# Reshaping a nanobody against a HicB antitoxin

The target is a bacterial HicB family antitoxin, part of a toxin-antitoxin system.

Target sequence: MLKYKEYIGNNIEYDAEGKIFTGEVLGLRTVLTFQGRTPEEVETSFKETIDLYIEMCKQDDVSPERPYSGKFNVRIPPELHREIALQASAEKMSINDWAIKAFEKAVQ

Starting nanobody: QLQLVESGGGLVQAGGSMRLSCAASGTLIPDLMGWHRQAPGKQRELVAKIFADFTSYDDSVKGRFTISRDNTKNTVYLQMNSLKVEDTAVYYCAAYVLTAGSEEYWGQGTQVTVSS

A model of the two together, with the target as the first chain:
Amino acid sequence: MLKYKEYIGNNIEYDAEGKIFTGEVLGLRTVLTFQGRTPEEVETSFKETIDLYIEMCKQDDVSPERPYSGKFNVRIPPELHREIALQASAEKMSINDWAIKAFEKAVQ
Amino acid sequence: QLQLVESGGGLVQAGGSMRLSCAASGTLIPDLMGWHRQAPGKQRELVAKIFADFTSYDDSVKGRFTISRDNTKNTVYLQMNSLKVEDTAVYYCAAYVLTAGSEEYWGQGTQVTVSS
């Protein structure tokens, strides 16, 4: 896993036919990939791809997407929402903290 | 490592349209592709480029030319509409691979001639 300017690079695979490593930037709708023949080239390609992406966003006057901010929305049945709120209150925690515990258990 | 083959050039009347194609083949996957042109007695200059979903155009062709990319065929296209005599040039396909800095690859060029 690679990290640069809030972006995450992963899914790095080796293509033995081309003798090249390839990876992708996670959590974006825009498809960004990077590649290299060595670990150093892979890391450089990742950083340069991110810098180019940010530059292109500036030229188009748009904000760059932020990958996996830790914020997302869910829609749940109202009855479930009430049950979660009651359980969080009984355990003296926020709904957010209650949900973090539940997500951690589910993903292990 | 990467080879670029252009096609689609030729002679066209002013006001007409033409589509250029550039197929990339080899072991590397180009990150940025684009078209440059060189008119007689002038330096080669950027016409259009595409990176992911981003496109950029020289002011002289904006609104008339459209670059697009077919990732399944690793091919880039330049649709040229409302052609002018000033668009007469050799058009070159270029590709950049972001590995250790920037690696540039160029096609052989295709002549576009716009007659009045």

The target's site combines a largely hydrophobic patch (Leu32, Leu52, Tyr53, Met56, Cys57) with a polar helical stretch (Glu41, Ser45, Glu48) and nearby Gln35 and Arg37. The binder's CDR2 covers the patch, while CDR3 faces the polar region. Nanobody residues are numbered sequentially.

All structures and binding effects are computed rather than measured. Each round tests substitutions on the baseline, the best design so far.

## Round 1: Ser102→Lys

The Ser102→Lys variant is predicted to bind about as strongly as the baseline, which stays. Neither side chain holds a steady contact from this CDR3 position, so the added charge appears to lack a partner.

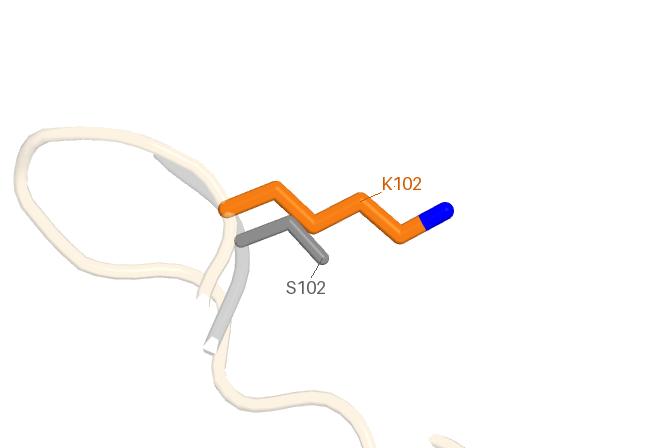
Ser102→Lys, with the old side chain gray and the new orange; target residues, otherwise blue, are too distant to appear. The close-ups each come from a single predicted structure, whose polar contacts are dashed; a bond that most other predictions lack is treated as absent in the text.

## Round 2: Val97→Gln

For Val97→Gln, the predicted outcome is a loss of affinity. In CDR3, valine rests against target Gln35, whereas glutamine hydrogen-bonds to it, and binder Thr99 loses its own contact there. The new bond may not repay the lost packing, and valine stays.

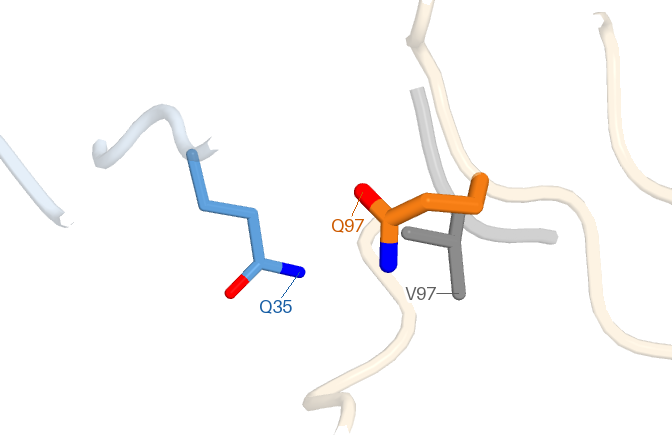
Val97→Gln beside target Gln35.

## Round 3: Thr99→Asn

Thr99→Asn is expected to make little difference to binding. This CDR3 residue trades packing against target Gln35 for a backbone hydrogen bond to target Glu48, apparently an even exchange. The baseline is unchanged.

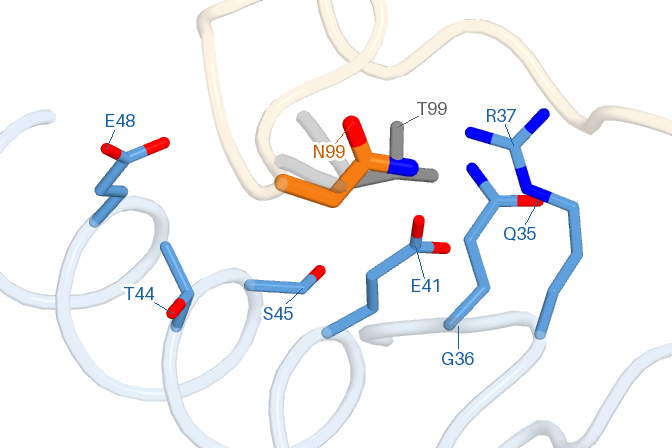
Thr99→Asn among target Gln35, Glu41, Ser45 and Glu48.

## Round 4: Ile29→Tyr and Leu98→Tyr

Against the baseline, Ile29→Tyr with Leu98→Tyr ranks lower for predicted binding and is dropped. In CDR1, Tyr29 adds a hydrogen bond to target Asp15 and packing against Thr22 and Gln35. In CDR3, Tyr98 retains its contacts with target Ser45 and Glu48 but exchanges Thr49 for Leu52. These contacts do not explain the loss, and neither substitution can be blamed alone.

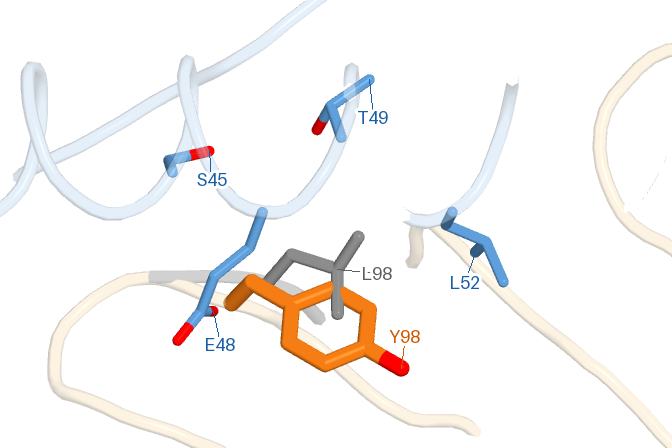
Leu98→Tyr with target Ser45, Glu48, Thr49 and Leu52.

## Round 5: Ala100→Ile and Glu103→Tyr

The variant with Ala100→Ile and Glu103→Tyr is predicted to bind less strongly. Alanine sits against target Glu41, which isoleucine only grazes, and tyrosine forfeits the salt bridge from binder Glu103 to target Arg37. Either CDR3 change could be responsible, and neither is kept.

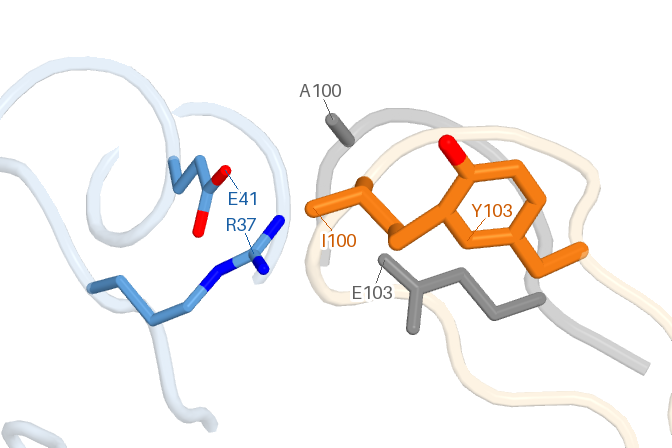
Ala100→Ile and Glu103→Tyr near target Arg37 and Glu41.

## Round 6: Phe51→Val

For Phe51→Val, the prediction is a large loss of affinity, so phenylalanine stays. Its ring lies against target Leu32, Leu52, Tyr53 and Met56. The variant cannot be placed reliably on the target, leaving its contacts unknown, but valine is plausibly too small to fill this patch.

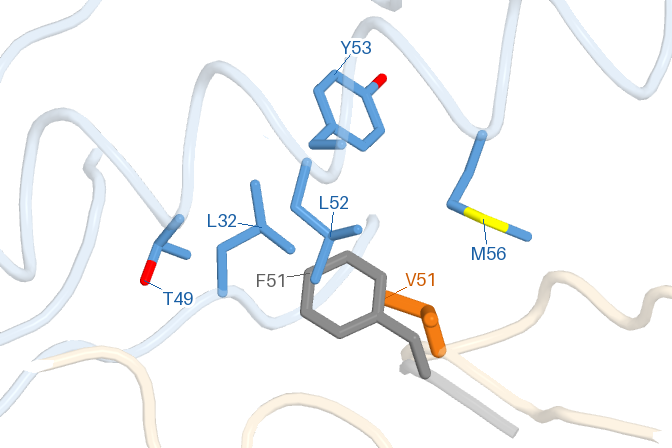
Phe51→Val with target Leu32, Thr49, Leu52, Tyr53 and Met56.

## Round 7: Ala52→Gly

Ala52→Gly is expected to make the nanobody bind worse and is discarded. Alanine lightly brushes target Thr30, Val31 and Leu32, while glycine makes no lasting contact. Removing the methyl group may also loosen CDR2 beside binder Phe51.

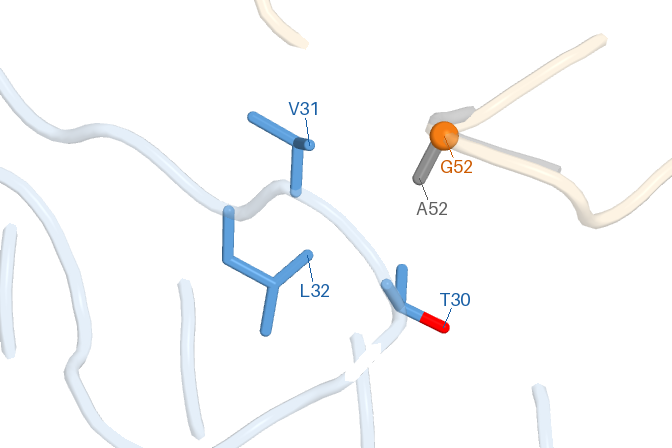
Ala52→Gly near target Thr30, Val31 and Leu32.

## Round 8: Lys49→Val

Compared with the baseline, Lys49→Val ranks about equally for predicted binding and is not adopted. Neither CDR2 residue engages the target steadily. A new contact between binder Leu32 and target Leu52 brings no evident benefit.

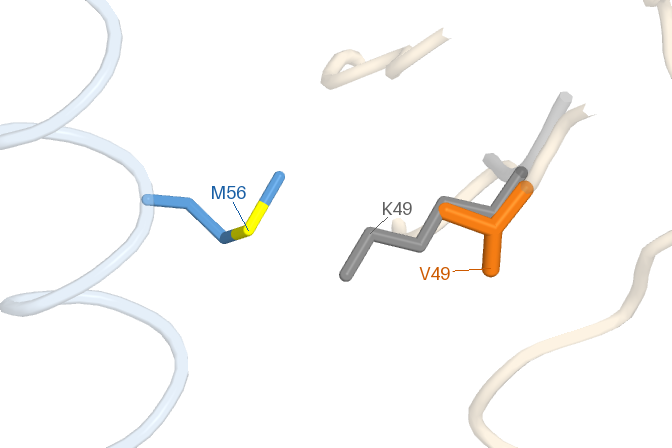
Lys49→Val near target Met56.

## Round 9: Thr99→Asn and Ala100→Gly

The variant with Thr99→Asn and Ala100→Gly is predicted to bind more strongly, and it becomes the baseline. Packing against target Gln35 and Glu41 gives way to backbone hydrogen bonds from both positions to target Glu48. Since Thr99→Asn alone is neutral, glycine seems to make the difference, by itself or with asparagine. Its flexibility may let the backbone turn toward the carboxylate.

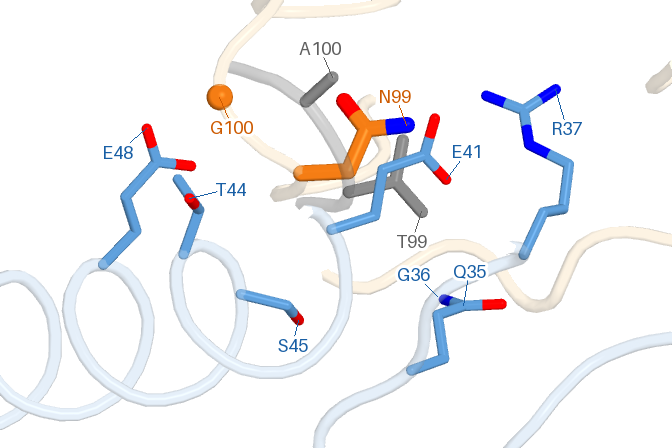
Thr99→Asn and Ala100→Gly with target Gln35, Glu41 and Glu48.

## Round 10: Leu32→Ile and Phe54→Val

For the binder's Leu32→Ile and Phe54→Val, the predicted outcome is a large loss of affinity, and both are dropped. Ile32 in CDR1 meets target Leu52 more fully, and Val54 still touches target Tyr53, Met56 and Cys57, but CDR3 loses its backbone bonds to Glu48. Valine offers less surface and the binder may shift, though the substitutions' effects cannot be separated.

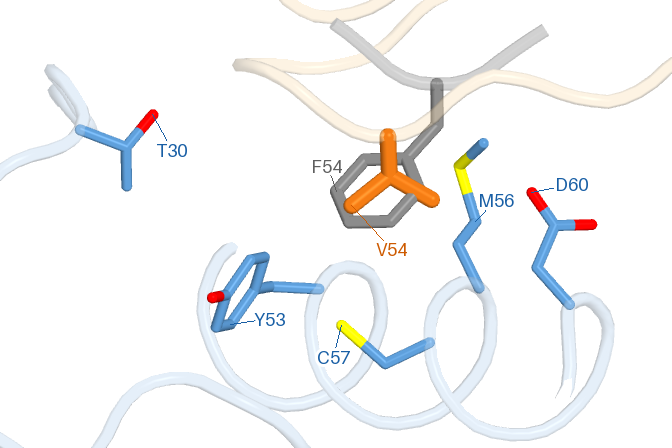
Phe54→Val with target Tyr53, Met56 and Cys57.

## Round 11: Asn99→His and Gly100→Ser

Together, Asn99→His and Gly100→Ser are expected to make binding worse, so the baseline stands. Histidine leans on target Glu41 and Ser45, while serine skims Glu41 and Thr44. The backbone bonds to target Glu48 disappear, a likely source of the loss.

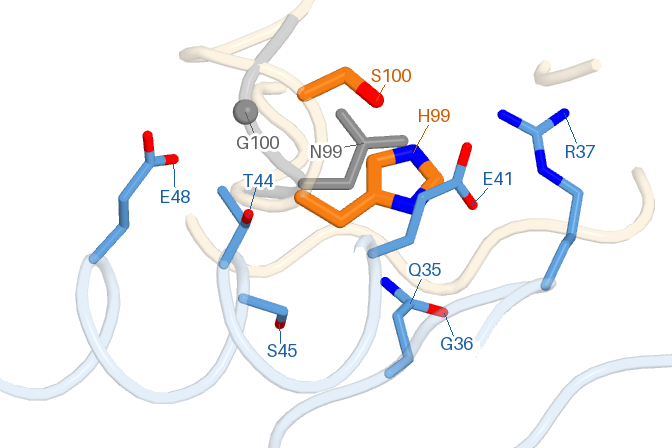
Asn99→His and Gly100→Ser among target Glu41, Thr44, Ser45 and Glu48.

## Round 12: Gly100→Thr

Gly100→Thr ranks below the baseline for predicted binding. Threonine loses the backbone bond to target Glu48 and only brushes Glu40, Glu41 and Thr44. Its branched side chain probably hinders a loop shape open to glycine, which stays.

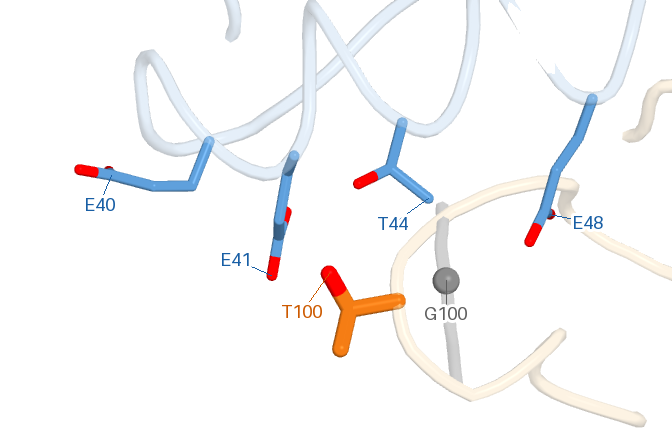
Gly100→Thr near target Glu40, Glu41, Thr44 and Glu48.

## Round 13: Leu28→Phe

The Leu28→Phe variant is predicted to bind about as strongly and is not kept. In CDR1, leucine touches target Arg37, whereas phenylalanine meets Ile20 and Gln35. Binder Asp31 gains hydrogen bonds to target Thr33 as binder Ile29 loses its bond to Gln35, so the changes may cancel.

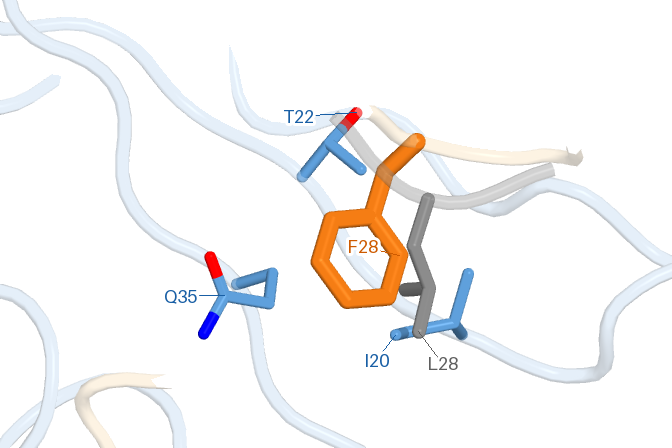
Leu28→Phe with target Ile20, Thr22 and Gln35, the old binder superimposed on the new pose.

## Round 14: Gly101→Lys

For Gly101→Lys, the prediction is a gain of affinity, and lysine joins the baseline. Where glycine has no steady contact, lysine reaches from CDR3 to lie against target Glu41 and form a salt bridge with it. That pairing appears to outweigh repulsion from nearby target Arg37.

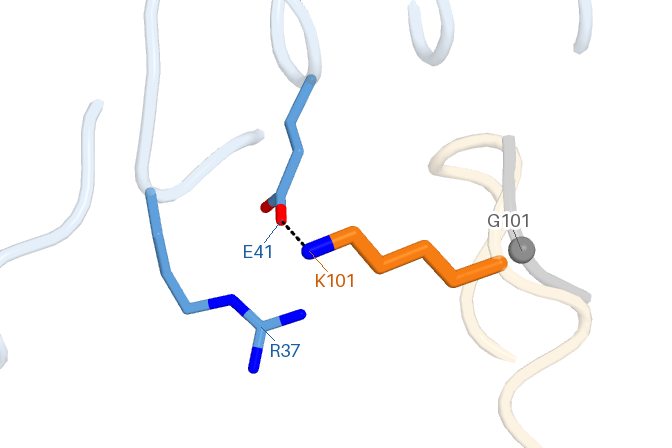
Gly101→Lys beside target Arg37 and Glu41.

## Round 15: Leu98→Lys

Leu98→Lys is expected to make the nanobody bind far worse and is rejected. Lysine keeps the backbone bond to target Ser45 and contact with Leu52, but loses packing against Glu48 and Thr49. CDR1 also loses hydrogen bonds to target Gln35. Partly burying a charge without a salt bridge is probably costly, even beside an acidic helix.

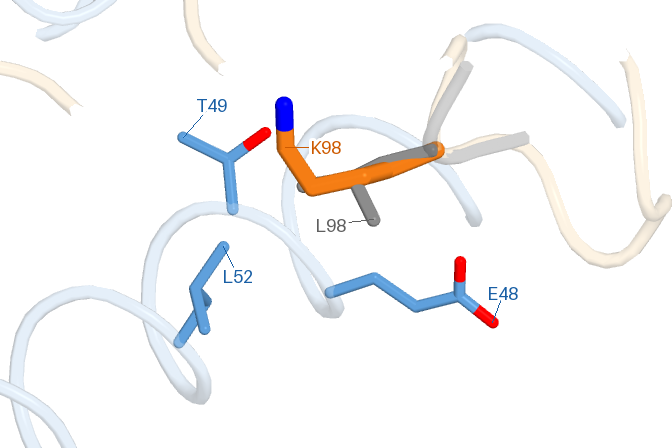
Leu98→Lys with target Glu48, Thr49 and Leu52.

## Round 16: Phe54→Ser

Against the baseline, Phe54→Ser ranks lower for predicted binding. Serine touches target Met56 and Asp60 but gives up Tyr53 and Cys57. New hydrogen bonds from neighboring binder residues apparently cannot replace the ring's hydrophobic packing, so phenylalanine remains.

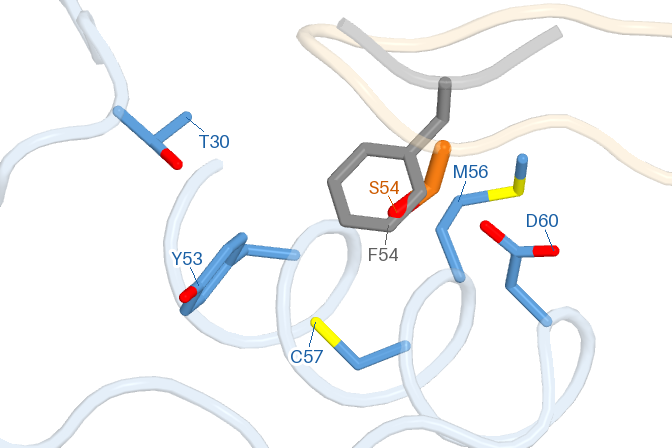
Phe54→Ser with target Tyr53, Met56, Cys57 and Asp60.

## Round 17: Asp53→Glu

The Asp53→Glu variant is expected to bind about as strongly, leaving the baseline unchanged. The longer CDR2 side chain packs against and hydrogen-bonds to target Thr30, which aspartate scarcely reaches. The cost of ordering and desolvating it may offset that gain.

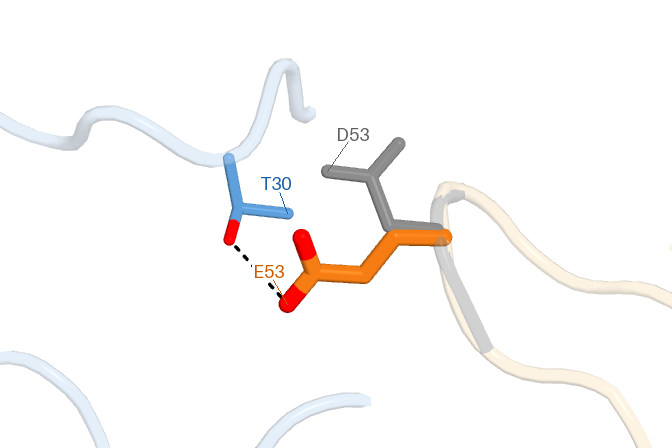
Asp53→Glu beside target Thr30.

## Round 18: Ile29→Met

For Ile29→Met, the predicted outcome is a gain of affinity, and methionine is kept. It loses isoleucine's packing and backbone bond to target Gln35, so its own contacts do not explain the gain. Elsewhere, binder Thr27 meets target Ile20, while binder Asp31 trades its bond to Gln35 for one to the backbone of target Thr33 and touches target Leu32. The unbranched side chain may let CDR1 settle more favorably.

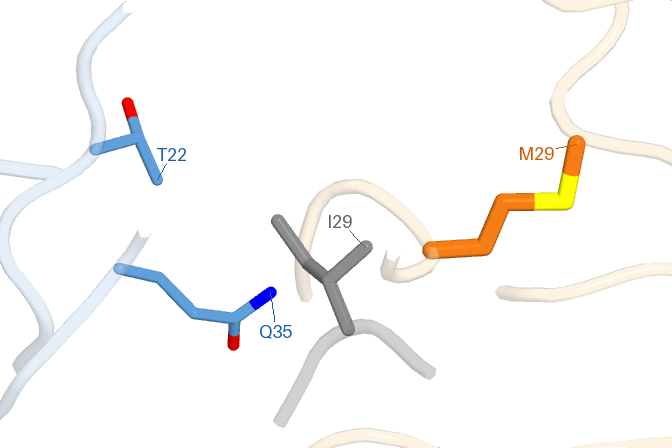
Ile29→Met near target Thr22 and Gln35.

## The resulting design

The best design carries Ile29→Met, Thr99→Asn, Ala100→Gly and Gly101→Lys. It is predicted to bind far better than the start, with a confidently modelled interface.

Final nanobody: QLQLVESGGGLVQAGGSMRLSCAASGTLMPDLMGWHRQAPGKQRELVAKIFADFTSYDDSVKGRFTISRDNTKNTVYLQMNSLKVEDTAVYYCAAYVLNGKSEEYWGQGTQVTVSS

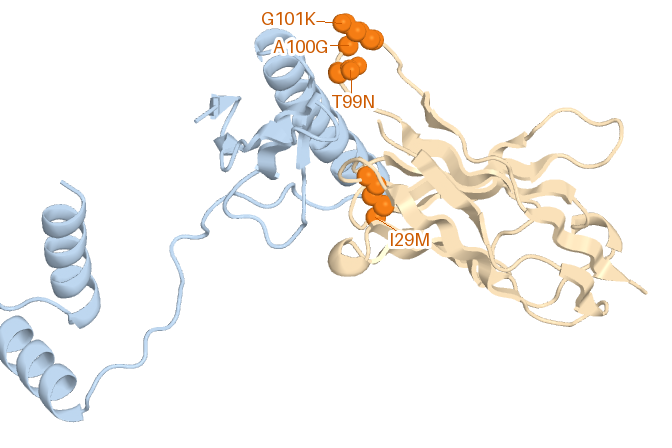
The final complex, with the target pale blue, the binder pale orange and the substituted side chains as orange spheres.

## What this target wants

The predictions favor phenylalanine at binder positions 51 and 54, covering the hydrophobic patch around target Tyr53 and Met56, with alanine preferred to glycine at binder position 52. In CDR1 they favor Met29, possibly because it helps Asp31 engage target Thr33.

In CDR3, they favor Val97 against target Gln35 and Leu98 against the helix. Asn99 with the flexible Gly100 offers backbone hydrogen bonds to target Glu48. Charges appear useful where they have partners: binder Lys101 with target Glu41, and binder Glu103 with target Arg37.

The predictions argue against shrinking the binder's CDR2 rings, putting glutamine at 97 or lysine at 98, or enlarging Gly100. An added hydrogen bond does not guarantee stronger predicted binding, particularly when it replaces good packing.